Side-chain substitutions in a minibinder against a Methanomicrobiales thioredoxin

This site on a thioredoxin from Methanomicrobiales poses a mixed chemical problem: its helices set negatively charged glutamates beside nonpolar methionine and leucine side chains, while the adjoining loops expose backbone groups that can hydrogen-bond to either water or a partner. The binder is a 94-residue helical protein with a C-terminal loop. Binding has not been measured, and all structures and outcomes here are computational predictions.

Target sequence: MAVKVLSFYQDGCMGCLEQESINKEIEADLEIEIEAIDAKEHQEYISRYGLKVTPTTIILCDDQVVEKVEGILLQEEFLELLTKYL

Starting binder sequence: QKKKKKKRLKKRLKRWIKLMKEHRDIFLKYFEEMLKVLSKEEYEKVKSKGEDKDEQYDAFIEILEKYGEDEDSDEFIEKFLKFTDSHSNPIPKN

Computed backbone of the complex, before any changes:
Amino acid sequence: MAVKVLSFYQDGCMGCLEQESINKEIEADLEIEIEAIDAKEHQEYISRYGLKVTPTTIILCDDQVVEKVEGILLQEEFLELLTKYL
Amino acid sequence: QKKKKKKRLKKRLKRWIKLMKEHRDIFLKYFEEMLKVLSKEEYEKVKSKGEDKDEQYDAFIEILEKYGEDEDSDEFIEKFLKFTDSHSNPIPKN
């Protein structure tokens, strides 16, 4: 099972700054890479994932969306979601 | 449990303080709204620095740091984080 995590952000987004900090801790704790994507630069992802706000976290398993979290995703909840697929 | 929640709240507040120090220019745009979480006494303490927003901001940070060290700060921290959690950033339509 190939797990991929996408973290969508935009400039000037307070919540995105907090999410970036949380993401660094998750990457270190689980030894995974979270792909940070500027939503404004990726119209194709906005359409594909129905992105409406930042931060938004997408978890993919074998290229399929298994989680979509709009707004801040705190570390404890993030770990709970990820352990379902790792 | 209350100890686990208190630890989480304190961790989150300390993270915000660090971010506010590192990204001052971004957070100054939200500063007047952030001041609304303060008590009247705390608000007046911040405003007593004069009209300089940078000095007011530093005073606000100092207040947050005191709450980060205070054992009985959960109510304030929850109020502050509820404010910050209410800010979603819509993705602009092209």
């Amino acid at each position: 099972m190939a797990v991929k995590v996408l973290s969508f952000y935009q400039d000037g987004c307070m919540g995105c700054l907090e999410q970036e900090s949380i993401n660094k801790e998750i990457e270190a704790d689980l030894e995974i890479e979270i792909e940070a994507i500027d939503a404004k630069e990726h119209q194709e992802y906005i359409s594909r994932y129905g992105l409406k706000v930042t931060p938004t976290t997408i978890i993919l398993c074998d290229d399929q969306v298994v989680e979509k979290v709009e707004g801040i995703l705190l570390q404890e909840e993030f770990l709970e979601l990820l352990t379902k697929y790792l | 449990q209350k100890k686990k929640k208190k630890k989480r709240l304190k961790k989150r507040l300390k993270r915000w303080i660090k971010l506010m120090k590192e990204h001052r220019d971004i957070f100054l745009k939200y500063f007047e709204e952030m001041l609304k979480v303060l008590s009247k006494e705390e608000y007046e303490k911040v405003k007593s620095k004069g009209e300089d927003k940078d000095e007011q901001y530093d005073a606000f940070i100092e207040i947050l740091e005191k709450y980060g060290e205070d054992e009985d700060s959960d109510e304030f921290i929850e109020k502050f984080l509820k404010f910050t959690d209410s800010h979603s950033n819509p993705i602009p339509k092209n």

Every substitution is made in the binder. Each candidate is built from, and compared with, the reference, meaning the best design so far.

Candidate 1 has isoleucine in place of Lys11, a first-helix residue that forms a salt bridge with target Glu25 and a hydrogen bond with target Gln75. With this substitution, predicted binding stays about level, and the starting design remains the reference. Isoleucine makes no lasting contact, which suggests that the lysine's polar links contribute little on balance.

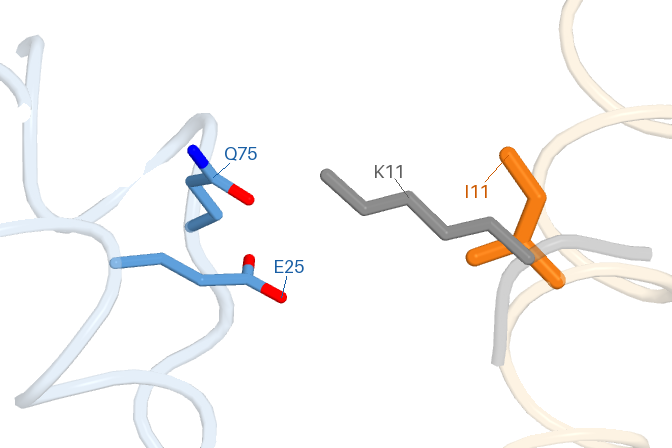
Isoleucine (orange) in place of binder Lys11 (gray), with target Glu25 and Gln75 (blue). In every panel, a dashed line is a polar contact in that particular model; the text goes by what most predictions agree on, which may be fewer bonds.

Candidate 2 has aspartate in place of Asn89, in the C-terminal loop. The asparagine touches target Gln10 and Cys13, and its backbone hydrogen-bonds to target Gln10 and Thr54. The substitution makes no appreciable difference to computed binding and is not kept. Both backbone bonds survive, probably because they depend little on the side chain.

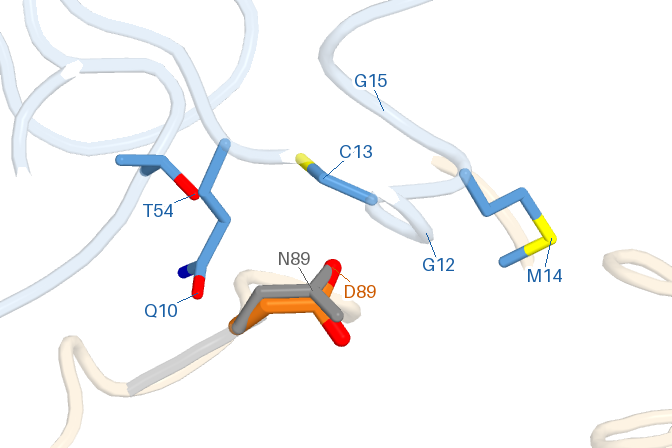
Aspartate in place of binder Asn89, with target Gln10, Cys13 and Thr54.

Candidate 3 has tyrosine in place of Arg15 and glutamine in place of Ser88. The first-helix arginine pairs with target Glu18 and Glu25, hydrogen-bonds to target Ser21 and touches target Ile22; the loop serine meets target Val53. Once both are introduced, the modelled interaction weakens, and the reference stands. Tyrosine only rests against target Ser21, while glutamine reaches target Val53 and Gly71. The lost salt bridges are a plausible cause, although the two substitutions cannot be separated.

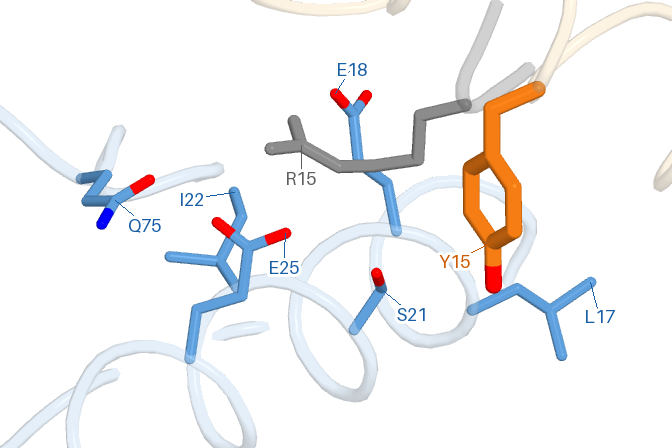
Tyrosine in place of binder Arg15, with target Glu18, Ser21 and Glu25.

Candidate 4 has leucine in place of Trp16 and arginine in place of Tyr43. The first-helix tryptophan lies against target Met14 and Glu18, hydrogen-bonding to the latter; the third-helix tyrosine has no persistent target contact. If both go ahead, the reference is predicted to be outperformed, so this candidate replaces it. Leucine touches only target Glu18, and the new arginine stays off the interface. Binder Arg15 loses its salt bridge to target Glu18, but binder Asp85 no longer sits close to that glutamate. Reduced charge repulsion may explain the gain, which cannot be assigned to either substitution alone.

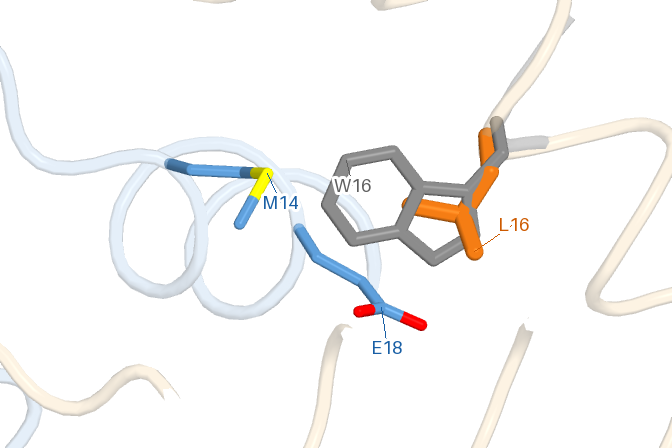
Leucine in place of binder Trp16, with target Met14 and Glu18.

Candidate 5 has phenylalanine in place of Arg12 and methionine in place of Leu16. Both first-helix residues touch target Glu18, and the arginine also forms a salt bridge with it and lies against target Leu74. With this pair, the binder is expected to end up binding worse, and neither is retained. The new side chains preserve the packing, but the salt bridge disappears, as does the hydrogen bond from binder Arg15 to target Ser21. These losses may outweigh a new salt bridge between binder Arg8 and target Glu77.

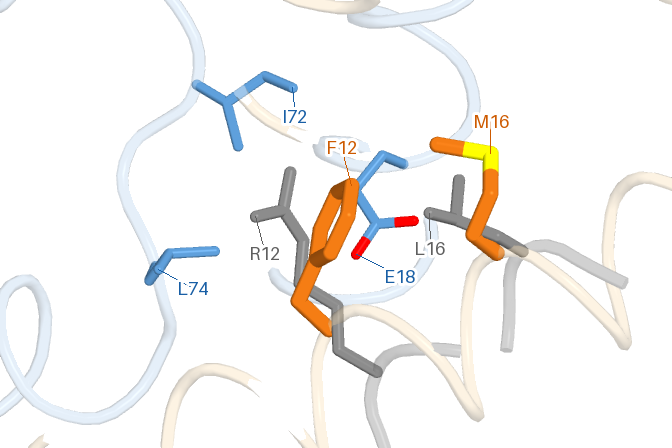
Phenylalanine in place of binder Arg12 and methionine in place of binder Leu16, with target Glu18, Ile72 and Leu74.

Candidate 6 has tryptophan in place of His23, which touches target Leu17 from the loop after the first helix. With tryptophan present, predicted binding stays roughly level, so histidine remains. The larger ring meets the same leucine and apparently finds little more to bury.

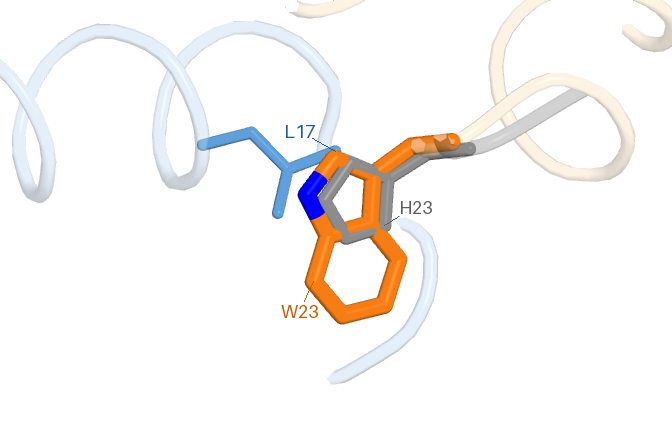
Tryptophan in place of binder His23, with target Leu17.

Candidate 7 has glutamine in place of Lys11 and glycine in place of Arg15. Both original residues pair with target Glu25, and the arginine also hydrogen-bonds to target Ser21. The substitutions make computed binding weaker and are discarded. Neither new residue holds a target contact, and binder Leu16 parts from target Glu18. Removing both salt bridges is a likely cost, and glycine may also loosen the helix.

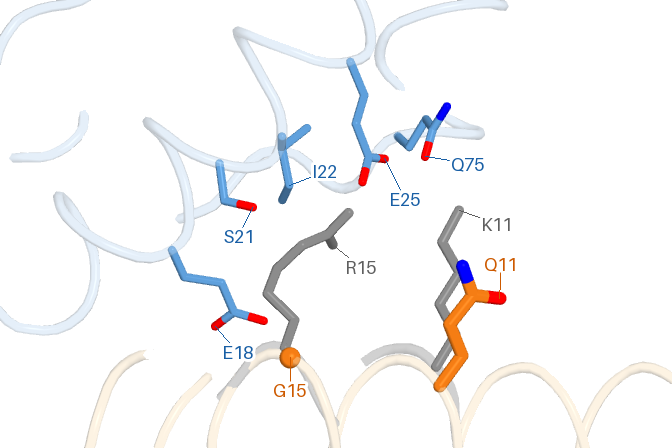
Glutamine in place of binder Lys11 and glycine in place of binder Arg15, with target Ser21 and Glu25.

Candidate 8 has tryptophan in place of Arg15, changing only this partner of target Ser21 and Glu25. Once it is introduced, the predicted interaction weakens sharply, and arginine stays. Tryptophan still touches and hydrogen-bonds to the serine, but target Glu25 loses its salt bridges to both this position and binder Lys11. All the replacements tried at position 15 are consistent with a need for positive charge there.

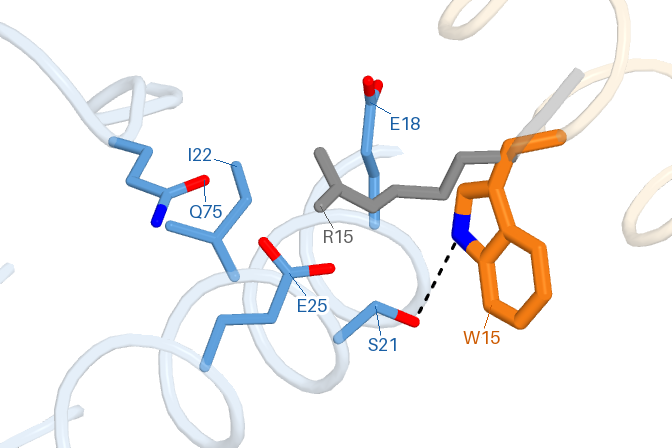
Tryptophan in place of binder Arg15, with target Ser21, Ile22 and Glu25.

Candidate 9 has tyrosine in place of Asn89, the loop residue that touches target Cys13 and bonds through its backbone to target Gln10 and Thr54. If this goes ahead, the reference is surpassed in modelled binding, so tyrosine is carried forward. It keeps those contacts and adds packing against target Met14 and Thr54. The ring probably covers surface that asparagine and aspartate are too small to fill.

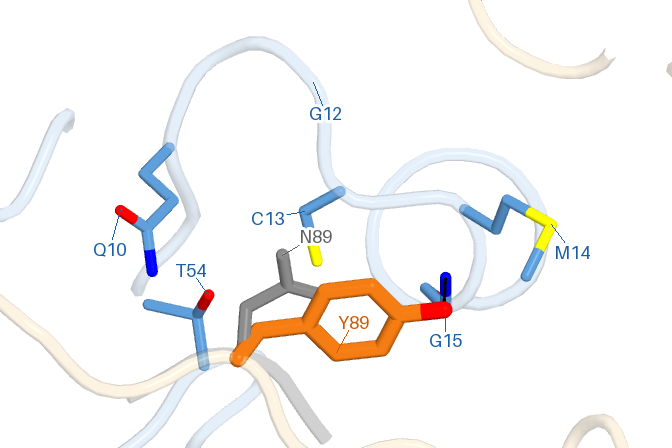
Tyrosine in place of binder Asn89, with target Cys13, Met14 and Thr54.

Candidate 10 has valine in place of Thr84, a fifth-helix residue without a stable target contact. Here the binder is predicted to end up binding better, and valine joins the reference. It only grazes target Met14 and Glu18, so the contacts explain little. Exchanging a hydroxyl for a methyl group may improve the binder's own packing.

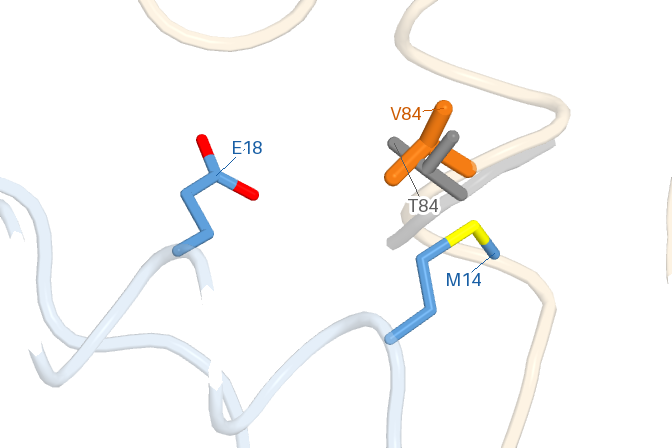
Valine in place of binder Thr84, with target Met14 and Glu18.

Candidate 11 has tryptophan in place of Tyr89, which now lies against target Cys13, Met14, Gly15 and Thr54 and hydrogen-bonds to the backbone of that glycine. With tryptophan there, computed binding falls, and tyrosine is retained. The loop's backbone bonds persist, but the bond to target Gly15 and the packing against target Thr54 are lost. Fit and hydrogen bonding seem to matter more than ring size.

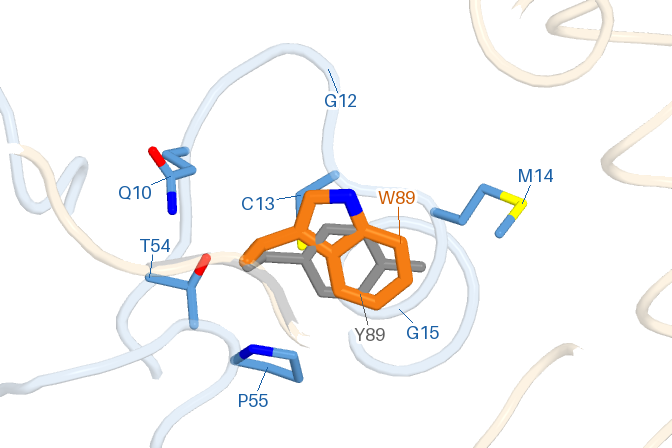
Tryptophan in place of binder Tyr89, with target Cys13, Met14, Gly15 and Thr54.

Candidate 12 has glutamate in place of Arg12 and phenylalanine in place of Tyr89. The arginine pairs with target Glu18, and the tyrosine hydrogen-bonds to target Gly15. Together the substitutions make predicted binding much weaker, leaving the reference unchanged. The new glutamate and binder Asp85 both bring negative charge near target Glu18. Phenylalanine, lacking the hydroxyl, touches target Gly12 and Cys13 but loses the glycine bond and the packing against target Met14, Gly15 and Thr54. Repulsion and a less well anchored ring may both contribute.

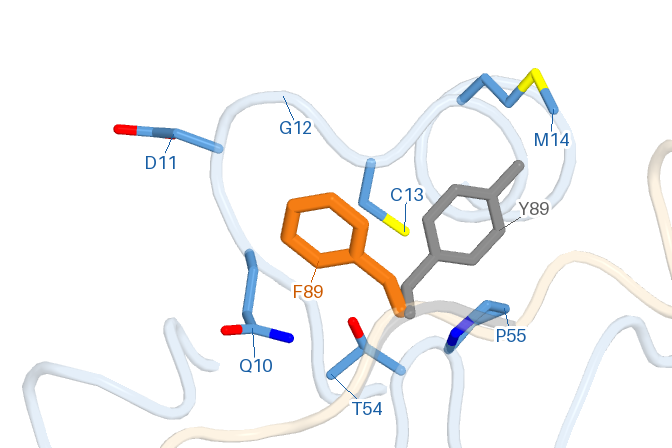
Phenylalanine in place of binder Tyr89, with target Gly12, Cys13, Met14 and Thr54.

Candidate 13 has leucine in place of Ile91, a loop residue nestled among target Ala39, Leu51, Lys52, Val53 and Thr54, with a backbone bond to that lysine. Once leucine is introduced, the modelled interaction persists essentially unaltered, and isoleucine stays. The contacts are the same, suggesting that this patch accepts either isomer.

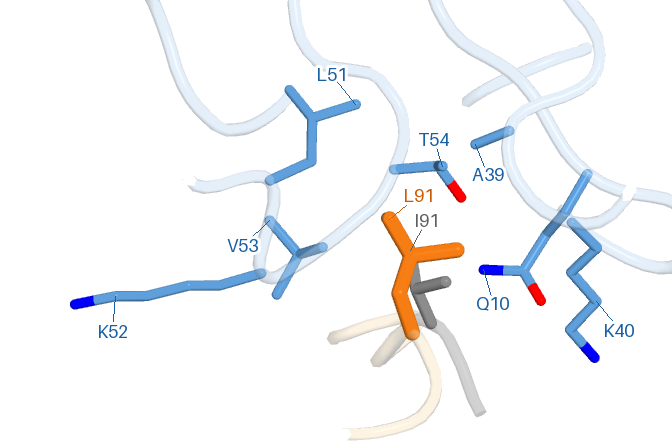
Leucine in place of binder Ile91, with target Ala39, Leu51, Lys52 and Val53.

Candidate 14 has asparagine in place of Lys93, which lies near the C terminus without a lasting target contact. If this goes ahead, the reference is about matched in predicted binding, and so it stands. Asparagine likewise finds no partner, which probably accounts for the result.

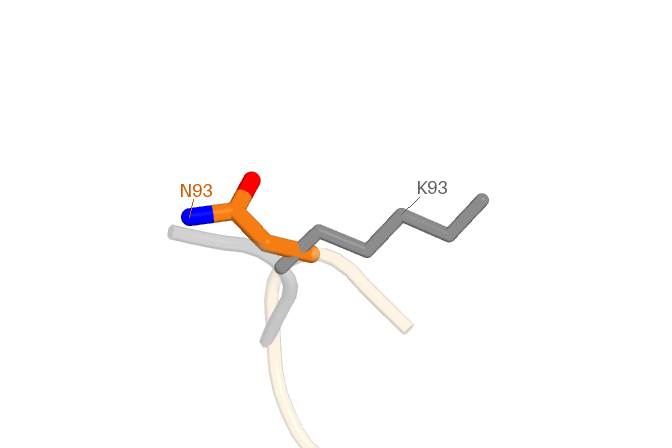
Asparagine in place of binder Lys93, with no target residue near enough to show.

Candidate 15 has asparagine in place of Leu9, a first-helix residue that does not steadily engage the target. In this case the binder is expected to bind about as well as before, and leucine is kept. Asparagine also stays out of contact, so the position appears to matter little to the interface.

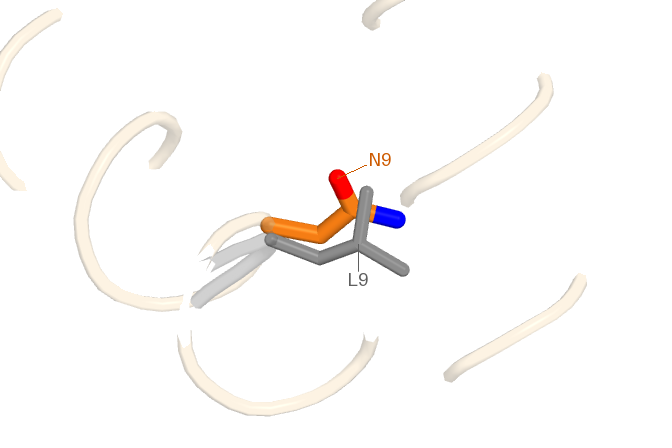
Asparagine in place of binder Leu9, with no target residue within drawing range.

Candidate 16 has lysine in place of Leu16, which rests against target Glu18. With lysine installed, computed binding falls steeply, and the substitution is dropped. Lysine does form a salt bridge with that glutamate, but binder Asp85 again lies near the same negative charge, and binder Tyr30 loses its hydrogen bond to the backbone of target Gly12. Crowding charges into a partly buried spot may cost more than the new pair returns.

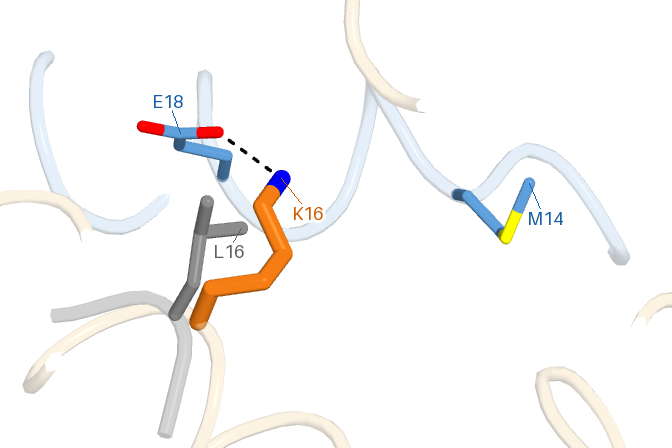
Lysine in place of binder Leu16, with target Met14 and Glu18.

Candidate 17 has proline in place of Ser88 and leucine in place of Ile91. The serine only brushes target Val53, while the isoleucine occupies the patch around target Leu51. The pair makes predicted binding weaker and is not adopted. Proline settles against target Val53 and leucine additionally reaches target Gln10 and Ile46, but binder Tyr89 shifts from target Met14 and Thr54 toward target Gln10 and Gly12. Because leucine alone is neutral, proline is the likelier cause, perhaps through constraining the loop.

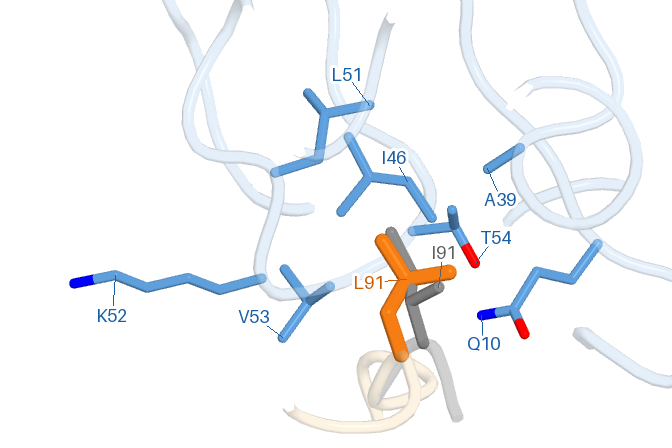
Leucine in place of binder Ile91, with target Gln10, Ile46, Leu51 and Val53.

Candidate 18 has arginine in place of Ser88, the loop residue in glancing contact with target Val53. Once it is introduced, the modelled interaction weakens, and serine remains. Arginine gains a salt bridge with target Glu70, so the contacts do not explain the decline.

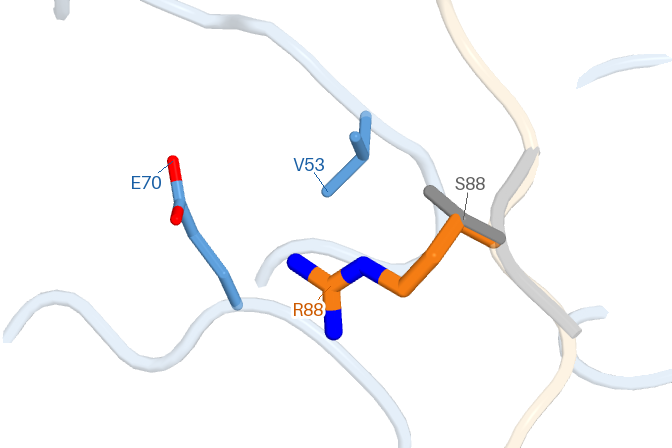
Arginine in place of binder Ser88, with target Val53 and Glu70.

The best design overall is candidate 10, which is predicted to bind far better than the starting binder and has a confidently modelled interface. It carries leucine in place of Trp16, arginine in place of Tyr43, valine in place of Thr84 and tyrosine in place of Asn89.

Final binder sequence: QKKKKKKRLKKRLKRLIKLMKEHRDIFLKYFEEMLKVLSKEEREKVKSKGEDKDEQYDAFIEILEKYGEDEDSDEFIEKFLKFVDSHSYPIPKN

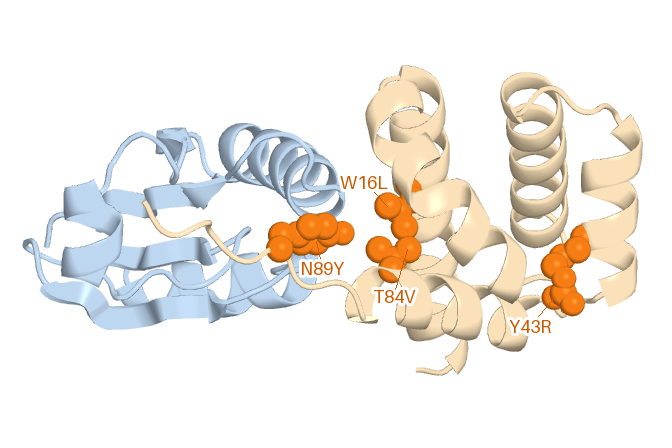
The final complex, with the target pale blue, the binder pale orange and the side chains that differ from the start as orange spheres.

The predictions favor a binder that meets the target's acidic helix with positive charge at specific positions: Arg15 facing target Ser21 and Glu25 and, on the evidence of paired substitutions only, Arg12 facing target Glu18. Binder Lys11 is more dispensable. Near target Met14 and Glu18, they favor modest nonpolar side chains, leucine at binder position 16 and valine at 84. Binder Ile26, Phe27 and Tyr30 cover the surface around target Met14 and Leu17, although their preferences are untested. In the C-terminal loop, the predictions favor backbone hydrogen bonds to target Gln10, Lys52 and Thr54, a tyrosine at binder position 89 that both packs and hydrogen-bonds, and isoleucine or leucine at 91. They disfavor an uncharged residue at binder position 15, lysine at 16, arginine and probably proline at 88, tryptophan at 89 and, it appears, negative charge near target Glu18. An added salt bridge or a larger ring does not by itself improve predicted binding.